Client: The target is a phosphoribosyltransferase domain-containing protein from Acidobacteriota.

Target sequence: MNERLVEIHSSGEIAGRVKTIAAEISEASRQKELTVLGILEDSFVFLSDLLRATDAPLRTAFLRYDHRALGGVQDLSFTTPLDLRGRDIVLVEGVLNTGVTQEYLMKQLESRGASRVRLCVLIDKTDERRTTVEPEWRGFETHEPYVVGYGLGFQERWRELPYLAKLAGGNEPRSHGAAEKKEDTWGDS

Starting minibinder: QNDEEFREFMKIILEFLEEVKDENDDEEIDELIEMIKDFLENGDGVDEEFFDKIFKFLFKYDRW

In silico complex, binder last:
């Protein structure tokens, strides 16, 4: 492999955290049934493991923003009509960065009648927050600029890794060329 | 009120866009910045296309 990854959370660590969160979500759903809304794609592994670890009935729905390849206009309508009125929503996200996206989504869900919207995130970048959004549940807090694995991808890579890793380097690139430069430094020996 | 909250939200997005612009050579960022500034100054331009452009950008850059 030419890309340099450094594991930061093992699969065992993740499984333990998922189990804890799932138990809390299960208890919450027993009090009033939850609708768990997964934000694709980055949440798909986290969401799948959470759902399989819950032991109470709940509803599941999905939201995806990435349809611009077809030239369509994106809105908050799901692929299936979803009646939000009176529902308790748990929004499941891969990475919470500025919170701007999540705050907008939460406001839109509330305006459509959701009685409560809470946020569950795999990775929380607390230093990057620009809104008052705080997750009810989080997997891990990080100060790393780029985290991959366990469903989190970069340039369509590494979503399949069973662990969470950071990309090695000083100035994290936003382009492929900078990542290759770091690979040349570390991977050739 | 709702309008004031929405305006504050757009200001936060604008600040984020300006930071992303400093780190990226995506010319579409300039267009979006101008659209948000026009809204903040004149209170118009909010339609389906406005929101679509904002979400396209957030989905691309607010996920790292």
């Amino acid at each position: 492999m030419n890309e340099r990854l450094v594991e930061i959370h093992s699969s065992g660590e993740i499984a333990g955290r998922v189990k804890t969160i799932a138990a809390e979500i299960s208890e919450a759903s027993r009090q009033k049934e939850l609708t768990v809304l997964g934000i694709l794609e980055d949440s798909f592994v986290f969401l799948s493991d959470l759902l399989r670890a819950t032991d109470a009935p709940l509803r599941t729905a999905f939201l995806r923003y990435d349809h611009r390849a077809l030239g369509g206009v994106q809105d908050l309508s799901f692929t299936t009509p979803l009646d939000l009125r009176g529902r308790d929503i748990v929004l499941v996200e891969g990475v919470l960065n500025t919170g701007v996206t999540q705050e907008y989504l939460m406001k839109q869900l509330e305006s459509r009648g959701a009685s409560r919207v809470r946020l569950c995130v795999l990775i929380d970048k607390t230093d990057e927050r620009r809104t008052t959004v705080e997750p009810e549940w989080r997997g891990f807090e990080t100060h790393e600029p780029y985290v991959v694995g366990y469903g989190l991808g970069f340039q369509e890579r590494w979503r399949e890794l069973p662990y969470l890793a950071k990309l090695a380097g000083g100035n994290e690139p936003r382009s492929h060329g900078a990542a290759e430069k770091k690979e040349d430094t570390w991977g050739d020996s | 009120q709702n309008d004031e909250e929405f305006r504050e939200f757009m200001k936060i997005i604008l600040e984020f866009l300006e930071e992303v612009k400093d780190e990226n050579d995506d010319e579409e960022i300039d267009e979006l910045i101008e659209m948000i500034k026009d809204f903040l100054e004149n209170g118009d331009g909010v339609d389906e296309e406005f929101f679509d452009k904002i979400f396209k950008f957030l989905f691309k850059y607010d996920r790292w």

Consultant: All structures and binding outcomes here are computed predictions, and none has been measured.

Client: The first design mutates the binder's phenylalanine 16 to tryptophan. In helix 1, Phe16 rests against target Thr98 and Arg130. What happens?

Consultant: The modelled interaction is about as strong as before, so the starting design remains the template. Trp16 keeps those partners and reaches target Val100 as the binder shifts. The larger ring seems to fit without adding much.

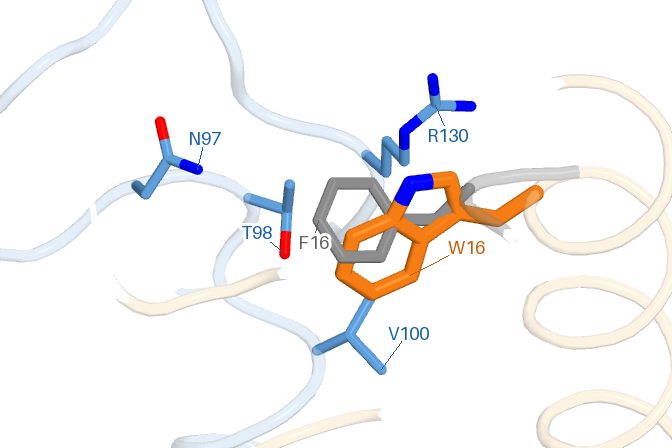
Phenylalanine 16 to tryptophan, with the old side chain gray, the new one orange, and target Thr98, Val100 and Arg130 blue. Each close-up shows one of several predicted models, with close polar atoms joined by dashes; the text follows the consensus of the predictions, so the two can differ.

Client: What about lysine 56 to asparagine with phenylalanine 59 to alanine, in helix 3? Lys56 grazes target Arg68, and Phe59 lies against Tyr65.

Consultant: Predicted binding holds level. Both new residues only brush target His67, so the ring at 59 appears dispensable in this template.

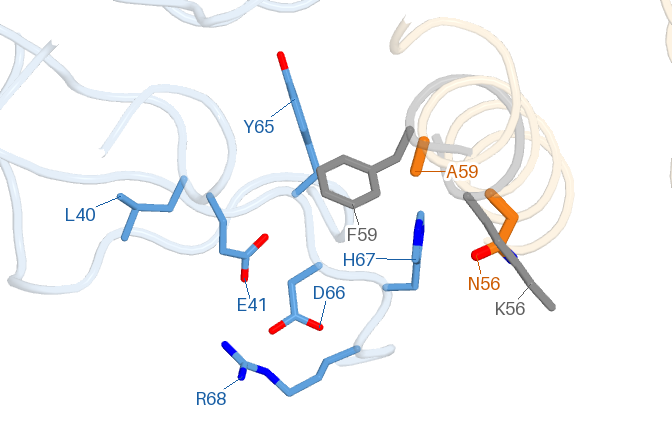
Lysine 56 to asparagine and phenylalanine 59 to alanine, near target Tyr65, His67 and Arg68.

Client: And glutamate 23 to isoleucine with aspartate 62 to glutamate? Glu23 forms a salt bridge with target Arg174. Asp62, in the binder's tail, hydrogen-bonds to target Asn97, Thr98 and Thr101.

Consultant: This is expected to be a weaker binder, and it has no reliable placement. Glutamate's extra carbon may push the carboxylate out of register with those hydrogen bonds, but the mutation at 23 could also contribute.

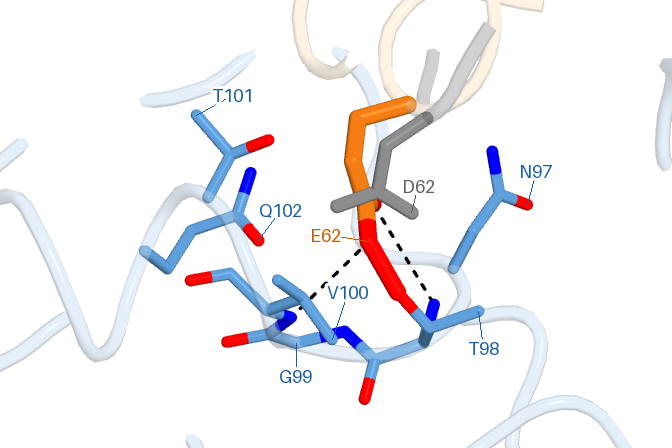
Aspartate 62 to glutamate, beside target Asn97, Thr98 and Thr101.

Client: Suppose we mutate phenylalanine 16 to arginine and leucine 58 to lysine. Phe16 touches target Thr98 and Arg130, while Leu58 meets Val100 and Thr101.

Consultant: The modelled interaction gets weaker, and the binder's position is uncertain. Arg16 could repel target Arg130, and Lys58 could bury a charge against Val100. Either or both may be responsible.

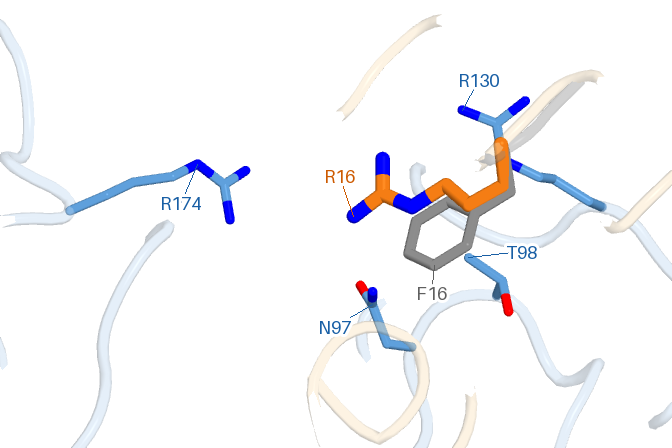
Phenylalanine 16 to arginine, overlaid on the template's pose near target Thr98 and Arg130.

Client: How about isoleucine 12 to glutamine with glutamate 23 to tyrosine? The old residues contact target Arg130 and Arg174, respectively.

Consultant: Predicted strength hardly changes. The binder moves, with Gln12 touching target Val100 and hydrogen-bonding to Glu103, and Tyr23 meeting His176. The binder's Ile13 and Phe51 lose contacts, so gains and losses may cancel.

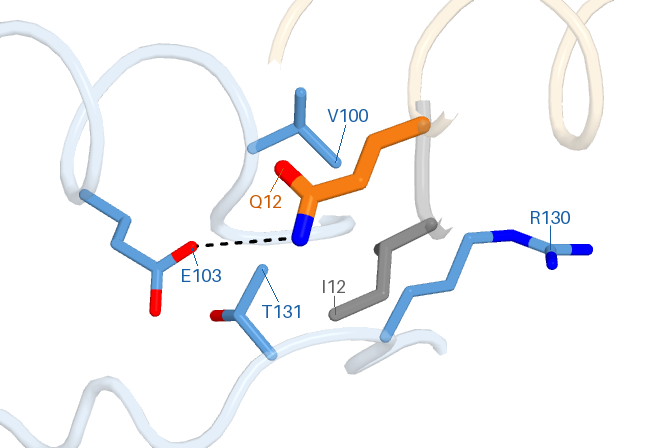
Isoleucine 12 to glutamine, with target Val100, Glu103 and Arg130.

Client: Take phenylalanine 51 to leucine and tryptophan 64 to tyrosine. Phe51 leans on target Tyr104. The terminal Trp64 lies against target Tyr146 and Phe154, its backbone bonding to Lys125.

Consultant: It is expected to bind about equally well. In a shifted pose, Leu51 meets target Val73, while Tyr64 keeps Lys125 and Tyr146 but loses Phe154. Smaller, largely hydrophobic replacements seem acceptable here.

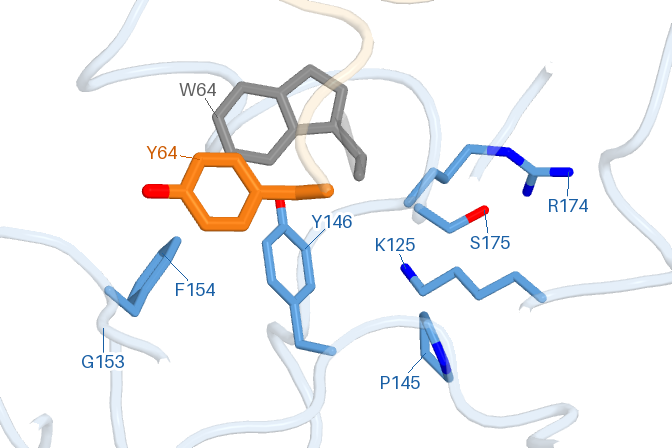
Tryptophan 64 to tyrosine, near target Lys125, Tyr146 and Phe154.

Client: What of glutamate 5 to tryptophan, phenylalanine 59 to histidine and arginine 63 to leucine? Glu5 skims target Lys107, Phe59 touches Tyr65, and Arg63 forms salt bridges with Asp42 and Glu93.

Consultant: A weaker binder is expected, with no dependable pose. Removing the positive charge facing the target's acids is a plausible cause, though the mutations cannot be separated.

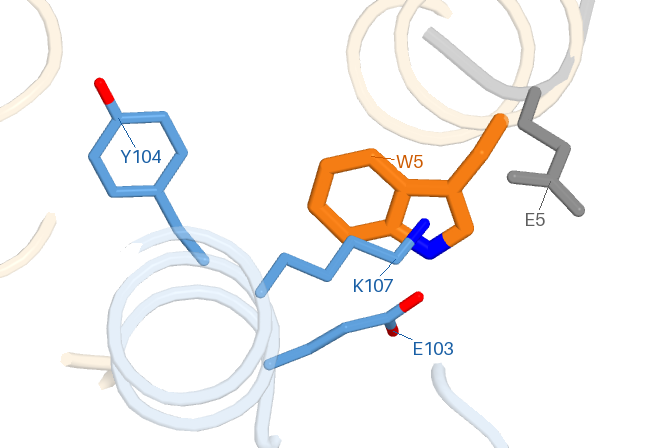
Glutamate 5 to tryptophan, overlaid on the template's pose near target Glu103, Tyr104 and Lys107.

Client: And phenylalanine 55 to aspartate alone? That ring sits among target Tyr65, Leu76 and Tyr104.

Consultant: The modelled interaction stays comparable. The binder repositions, and Asp55 hydrogen-bonds to the backbone of target Gly71. That may offset the lost hydrophobic packing.

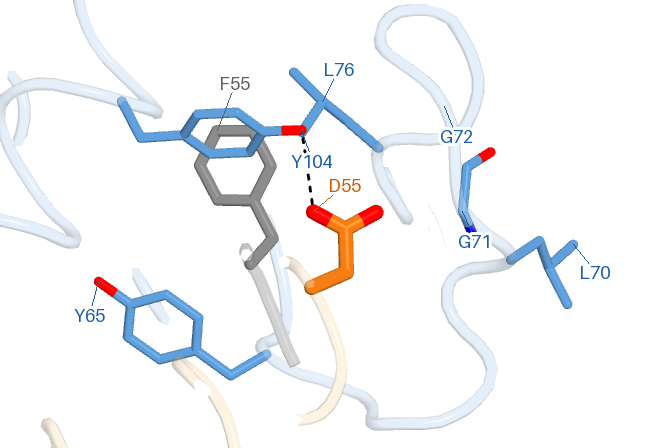
Phenylalanine 55 to aspartate, among target Tyr65, Gly71, Leu76 and Tyr104.

Client: Consider phenylalanine 16 to tyrosine, glutamate 19 to aspartate and phenylalanine 59 to alanine. Phe16 touches target Thr98 and Arg130, Glu19 pairs with Arg130, and Phe59 meets Tyr65.

Consultant: Predicted binding is much the same. Tyr16 and Asp19 keep their partners, probably because ring and charge are preserved. Ala59 makes no lasting contact, and the shifted binder loses Asp62's bonds to target Thr101.

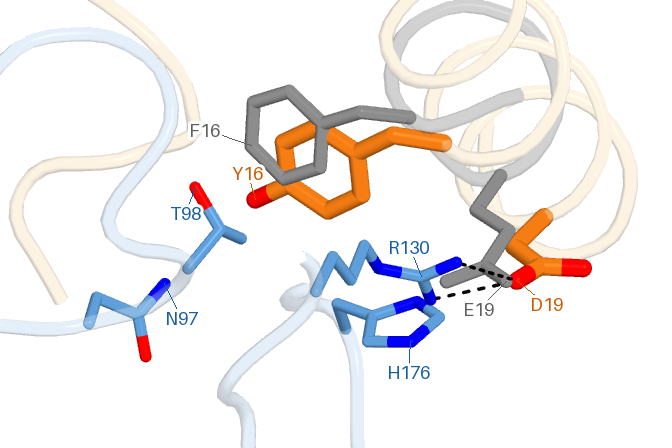
Phenylalanine 16 to tyrosine and glutamate 19 to aspartate, near target Thr98 and Arg130.

Client: What does glutamate 23 to tyrosine do by itself, given Glu23's salt bridge with target Arg174?

Consultant: It leaves the modelled strength essentially unchanged. Tyr23 rests on target Lys181 instead, suggesting that this salt bridge is replaceable.

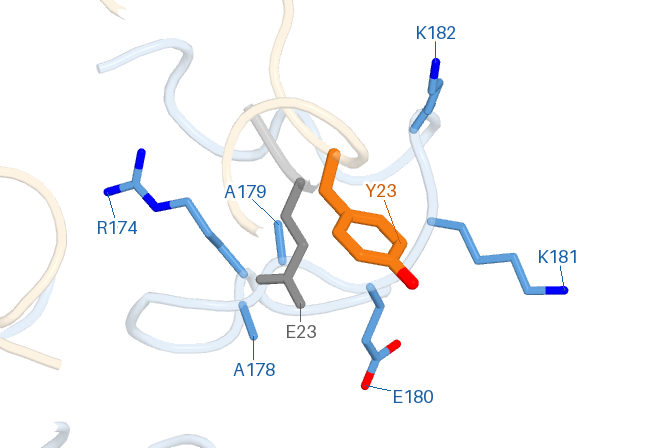
Glutamate 23 to tyrosine, with target Arg174 and Lys181.

Client: And only phenylalanine 59 to alanine, removing the ring beside target Tyr65?

Consultant: No real change in binding is predicted. Ala59 has no consistent partner, and the binder's Phe55 trades target Tyr65 for Leu70. The helix appears able to settle in more than one way.

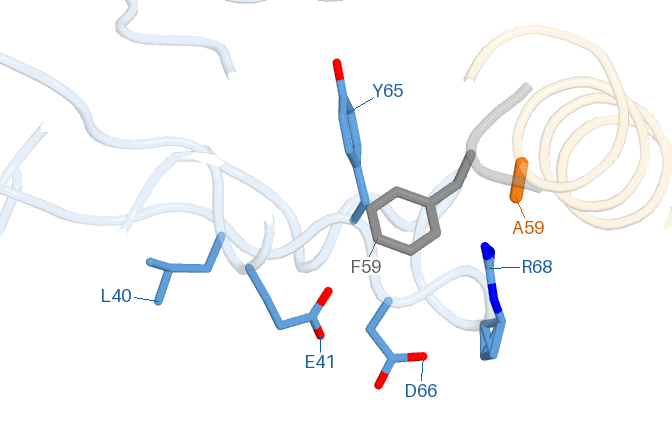
Phenylalanine 59 to alanine, near target Leu40, Tyr65 and Arg68.

Client: How does tryptophan 64 to leucine fare? Trp64's rings touch target Tyr146 and Phe154.

Consultant: The modelled interaction is about even with the template's. Leu64 keeps only the backbone bond to target Lys125, so the aromatic packing apparently contributes little.

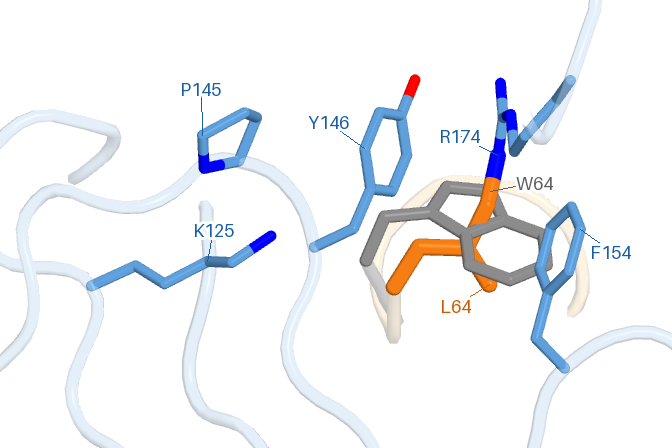
Tryptophan 64 to leucine, near target Lys125, Tyr146 and Phe154.

Client: And tryptophan 64 to glutamine, replacing those same rings?

Consultant: This is expected to be a stronger binder, and it becomes the template. The pose shifts, and Gln64 nestles against target Val95, Tyr146 and Val147. Its backbone hydrogen-bonds to Tyr146, and its side chain to Val147's backbone. A slender amide probably reaches a polar partner that tryptophan, tyrosine and leucine miss.

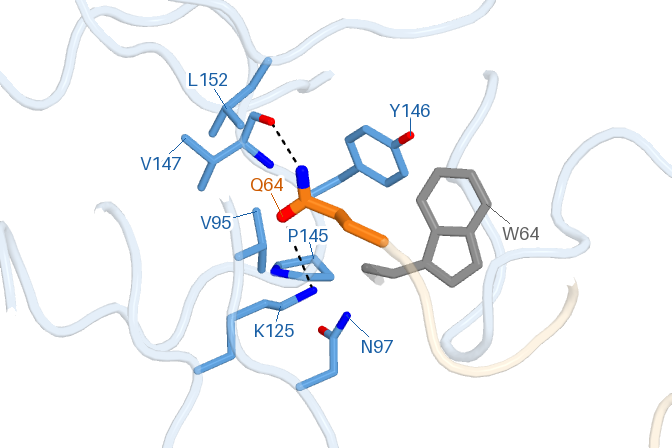
Tryptophan 64 to glutamine, with target Val95, Tyr146 and Val147.

Client: Now phenylalanine 51 to leucine, aspartate 62 to glutamate and glutamine 64 to aspartate? Phe51 touches target Tyr104, Asp62 bonds to Thr98 and Thr101, and Gln64 to Tyr146 and Val147.

Consultant: The modelled interaction gets much weaker, with no trustworthy placement. Leu51 is tolerated in an earlier design, so I suspect the tail. Glu62 may overshoot its site, and aspartate cannot donate a hydrogen bond as glutamine does.

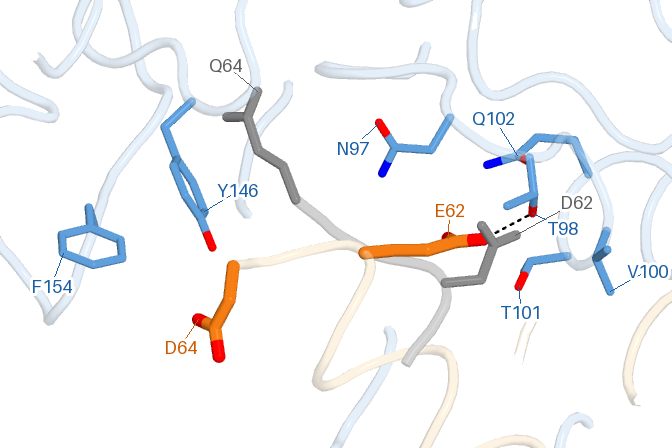
Aspartate 62 to glutamate and glutamine 64 to aspartate, near target Thr98, Thr101 and Tyr146.

Client: What about glutamate 19 to aspartate with isoleucine 54 to leucine? Glu19 pairs with target Arg130, and Ile54 touches Tyr104.

Consultant: The modelled interaction gets stronger, and both mutations enter the template. Asp19 retains the salt bridge, while Leu54 has no regular target contact. The contacts do not explain the gain, and an earlier design containing Asp19 shows none.

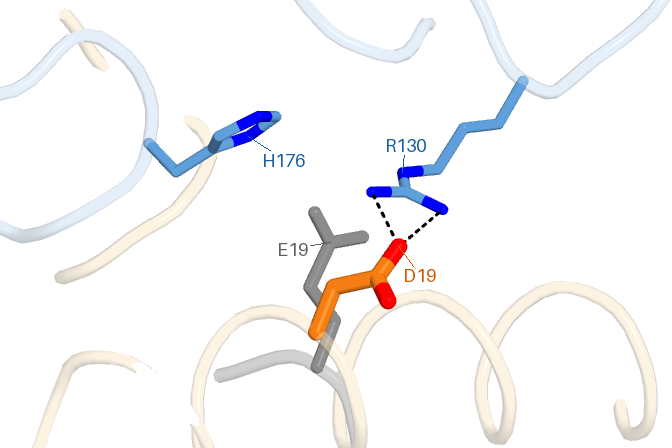
Glutamate 19 to aspartate, near target Arg130 and His176.

Client: Take isoleucine 13 to valine, asparagine 24 to tyrosine and phenylalanine 55 to leucine. Ile13 meets target Val100, the loop residue Asn24 has no stable partner, and Phe55 now touches target Leu76, Tyr104 and Leu105.

Consultant: This is expected to be a much stronger binder, so all three carry forward. Val13 and Tyr24 only graze target Val100 and Lys182, while Leu55 fits among Tyr65, Leu76 and Tyr104. The binder shifts, and its Arg63 switches from target Asp42 to Glu93. Smaller side chains may seat the helices better, but no mutation can be credited alone.

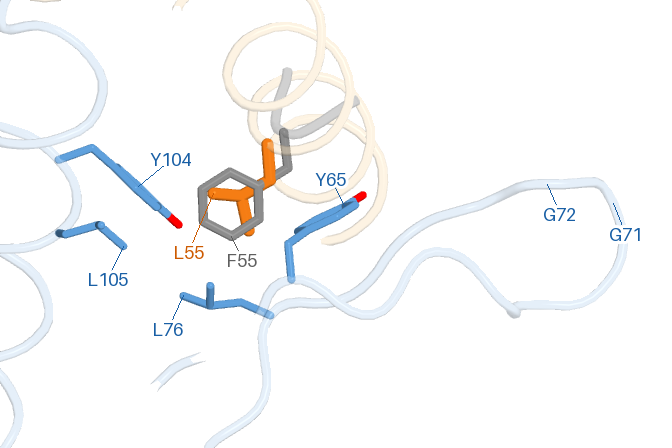
Phenylalanine 55 to leucine, among target Tyr65, Leu76 and Tyr104.

Client: And phenylalanine 51 to lysine with phenylalanine 59 to alanine? Phe51 rests on target Tyr104, and Phe59 now spans Tyr65, Leu76 and Thr101.

Consultant: The modelled interaction weakens, so the template stays. Lys51's backbone bonds to target Tyr104, but its charge lies near Arg112. Ala59 keeps only Tyr65, and the binder's Arg63 loses target Glu93. Repulsion may hurt, and Phe59 may matter more in this pose than in the starting one.

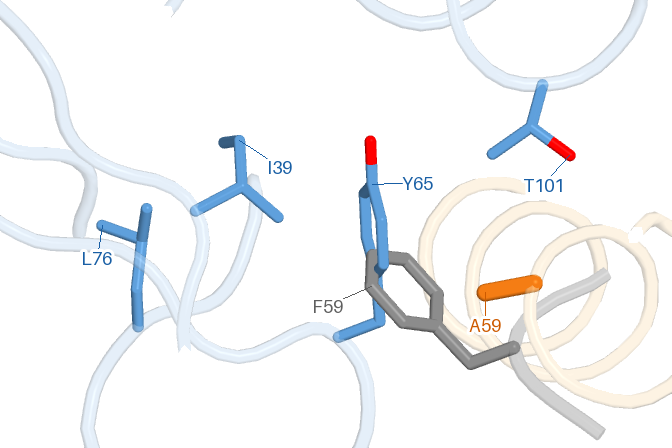
Phenylalanine 59 to alanine, near target Tyr65, Leu76 and Thr101.

Client: What of phenylalanine 9 to leucine, aspartate 22 to tyrosine and phenylalanine 59 to leucine? Phe9 covers target Val100, Glu103 and Tyr104, Asp22 brushes Lys182, and Phe59 touches Tyr65, Leu76 and Thr101.

Consultant: A far weaker binder is expected. Leu9 trades target Val100 for Lys107, Tyr22 reaches Thr185 and Asp188, and Leu59 retains only Tyr65. The salt bridge to target Glu93 disappears too. Shrinking both rings may loosen the hydrophobic packing, although Tyr22 could share the blame.

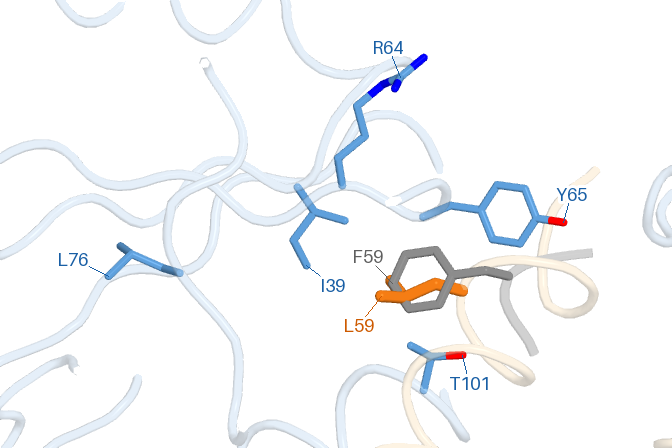
Phenylalanine 59 to leucine, near target Tyr65, Leu76 and Thr101.

Client: Which design comes out best?

Consultant: The template carrying Val13, Asp19, Tyr24, Leu54, Leu55 and Gln64. It is expected to be a much stronger binder than the start, and its interface is predicted with confidence.

Final sequence: QNDEEFREFMKIVLEFLEDVKDEYDDEEIDELIEMIKDFLENGDGVDEEFFDKLLKFLFKYDRQ

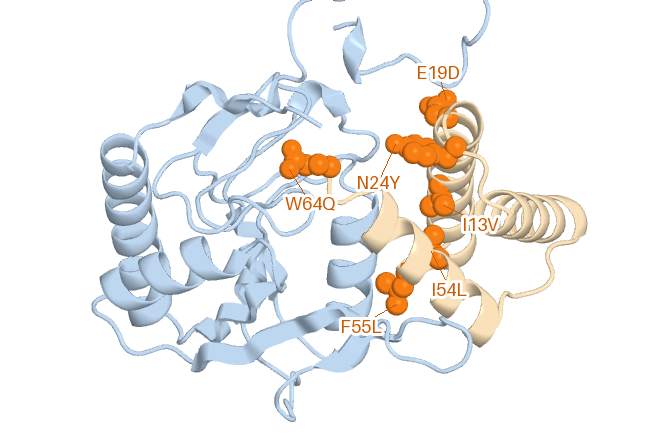
The final complex, with the target pale blue, the binder pale orange and the mutated side chains as orange spheres.

Client: So what does this target want from a binder?

Consultant: The predictions favor hydrophobic side chains at binder positions 9, 51, 55, 58 and 59, covering the target's Val100 to Tyr104 helix and neighboring Tyr65 and Leu76. The best design uses leucine at 55 and 58 and phenylalanine at the others. Beside target Arg130, they favor an aromatic residue at 16 and an acid at 19.

In the tail, they favor Asp62 bonding to target Asn97, Thr98 and Thr101, Arg63 pairing with Glu93, and Gln64 reaching Val147's backbone. Among single mutations, only that glutamine improves predicted binding.

The warnings all come from combined mutations, so they are tentative. Avoid lengthening Asp62, removing Arg63's charge, putting aspartate at 64, adding positive charge at 16, 51 or 58, or shrinking Phe9 and Phe59 in the final pose.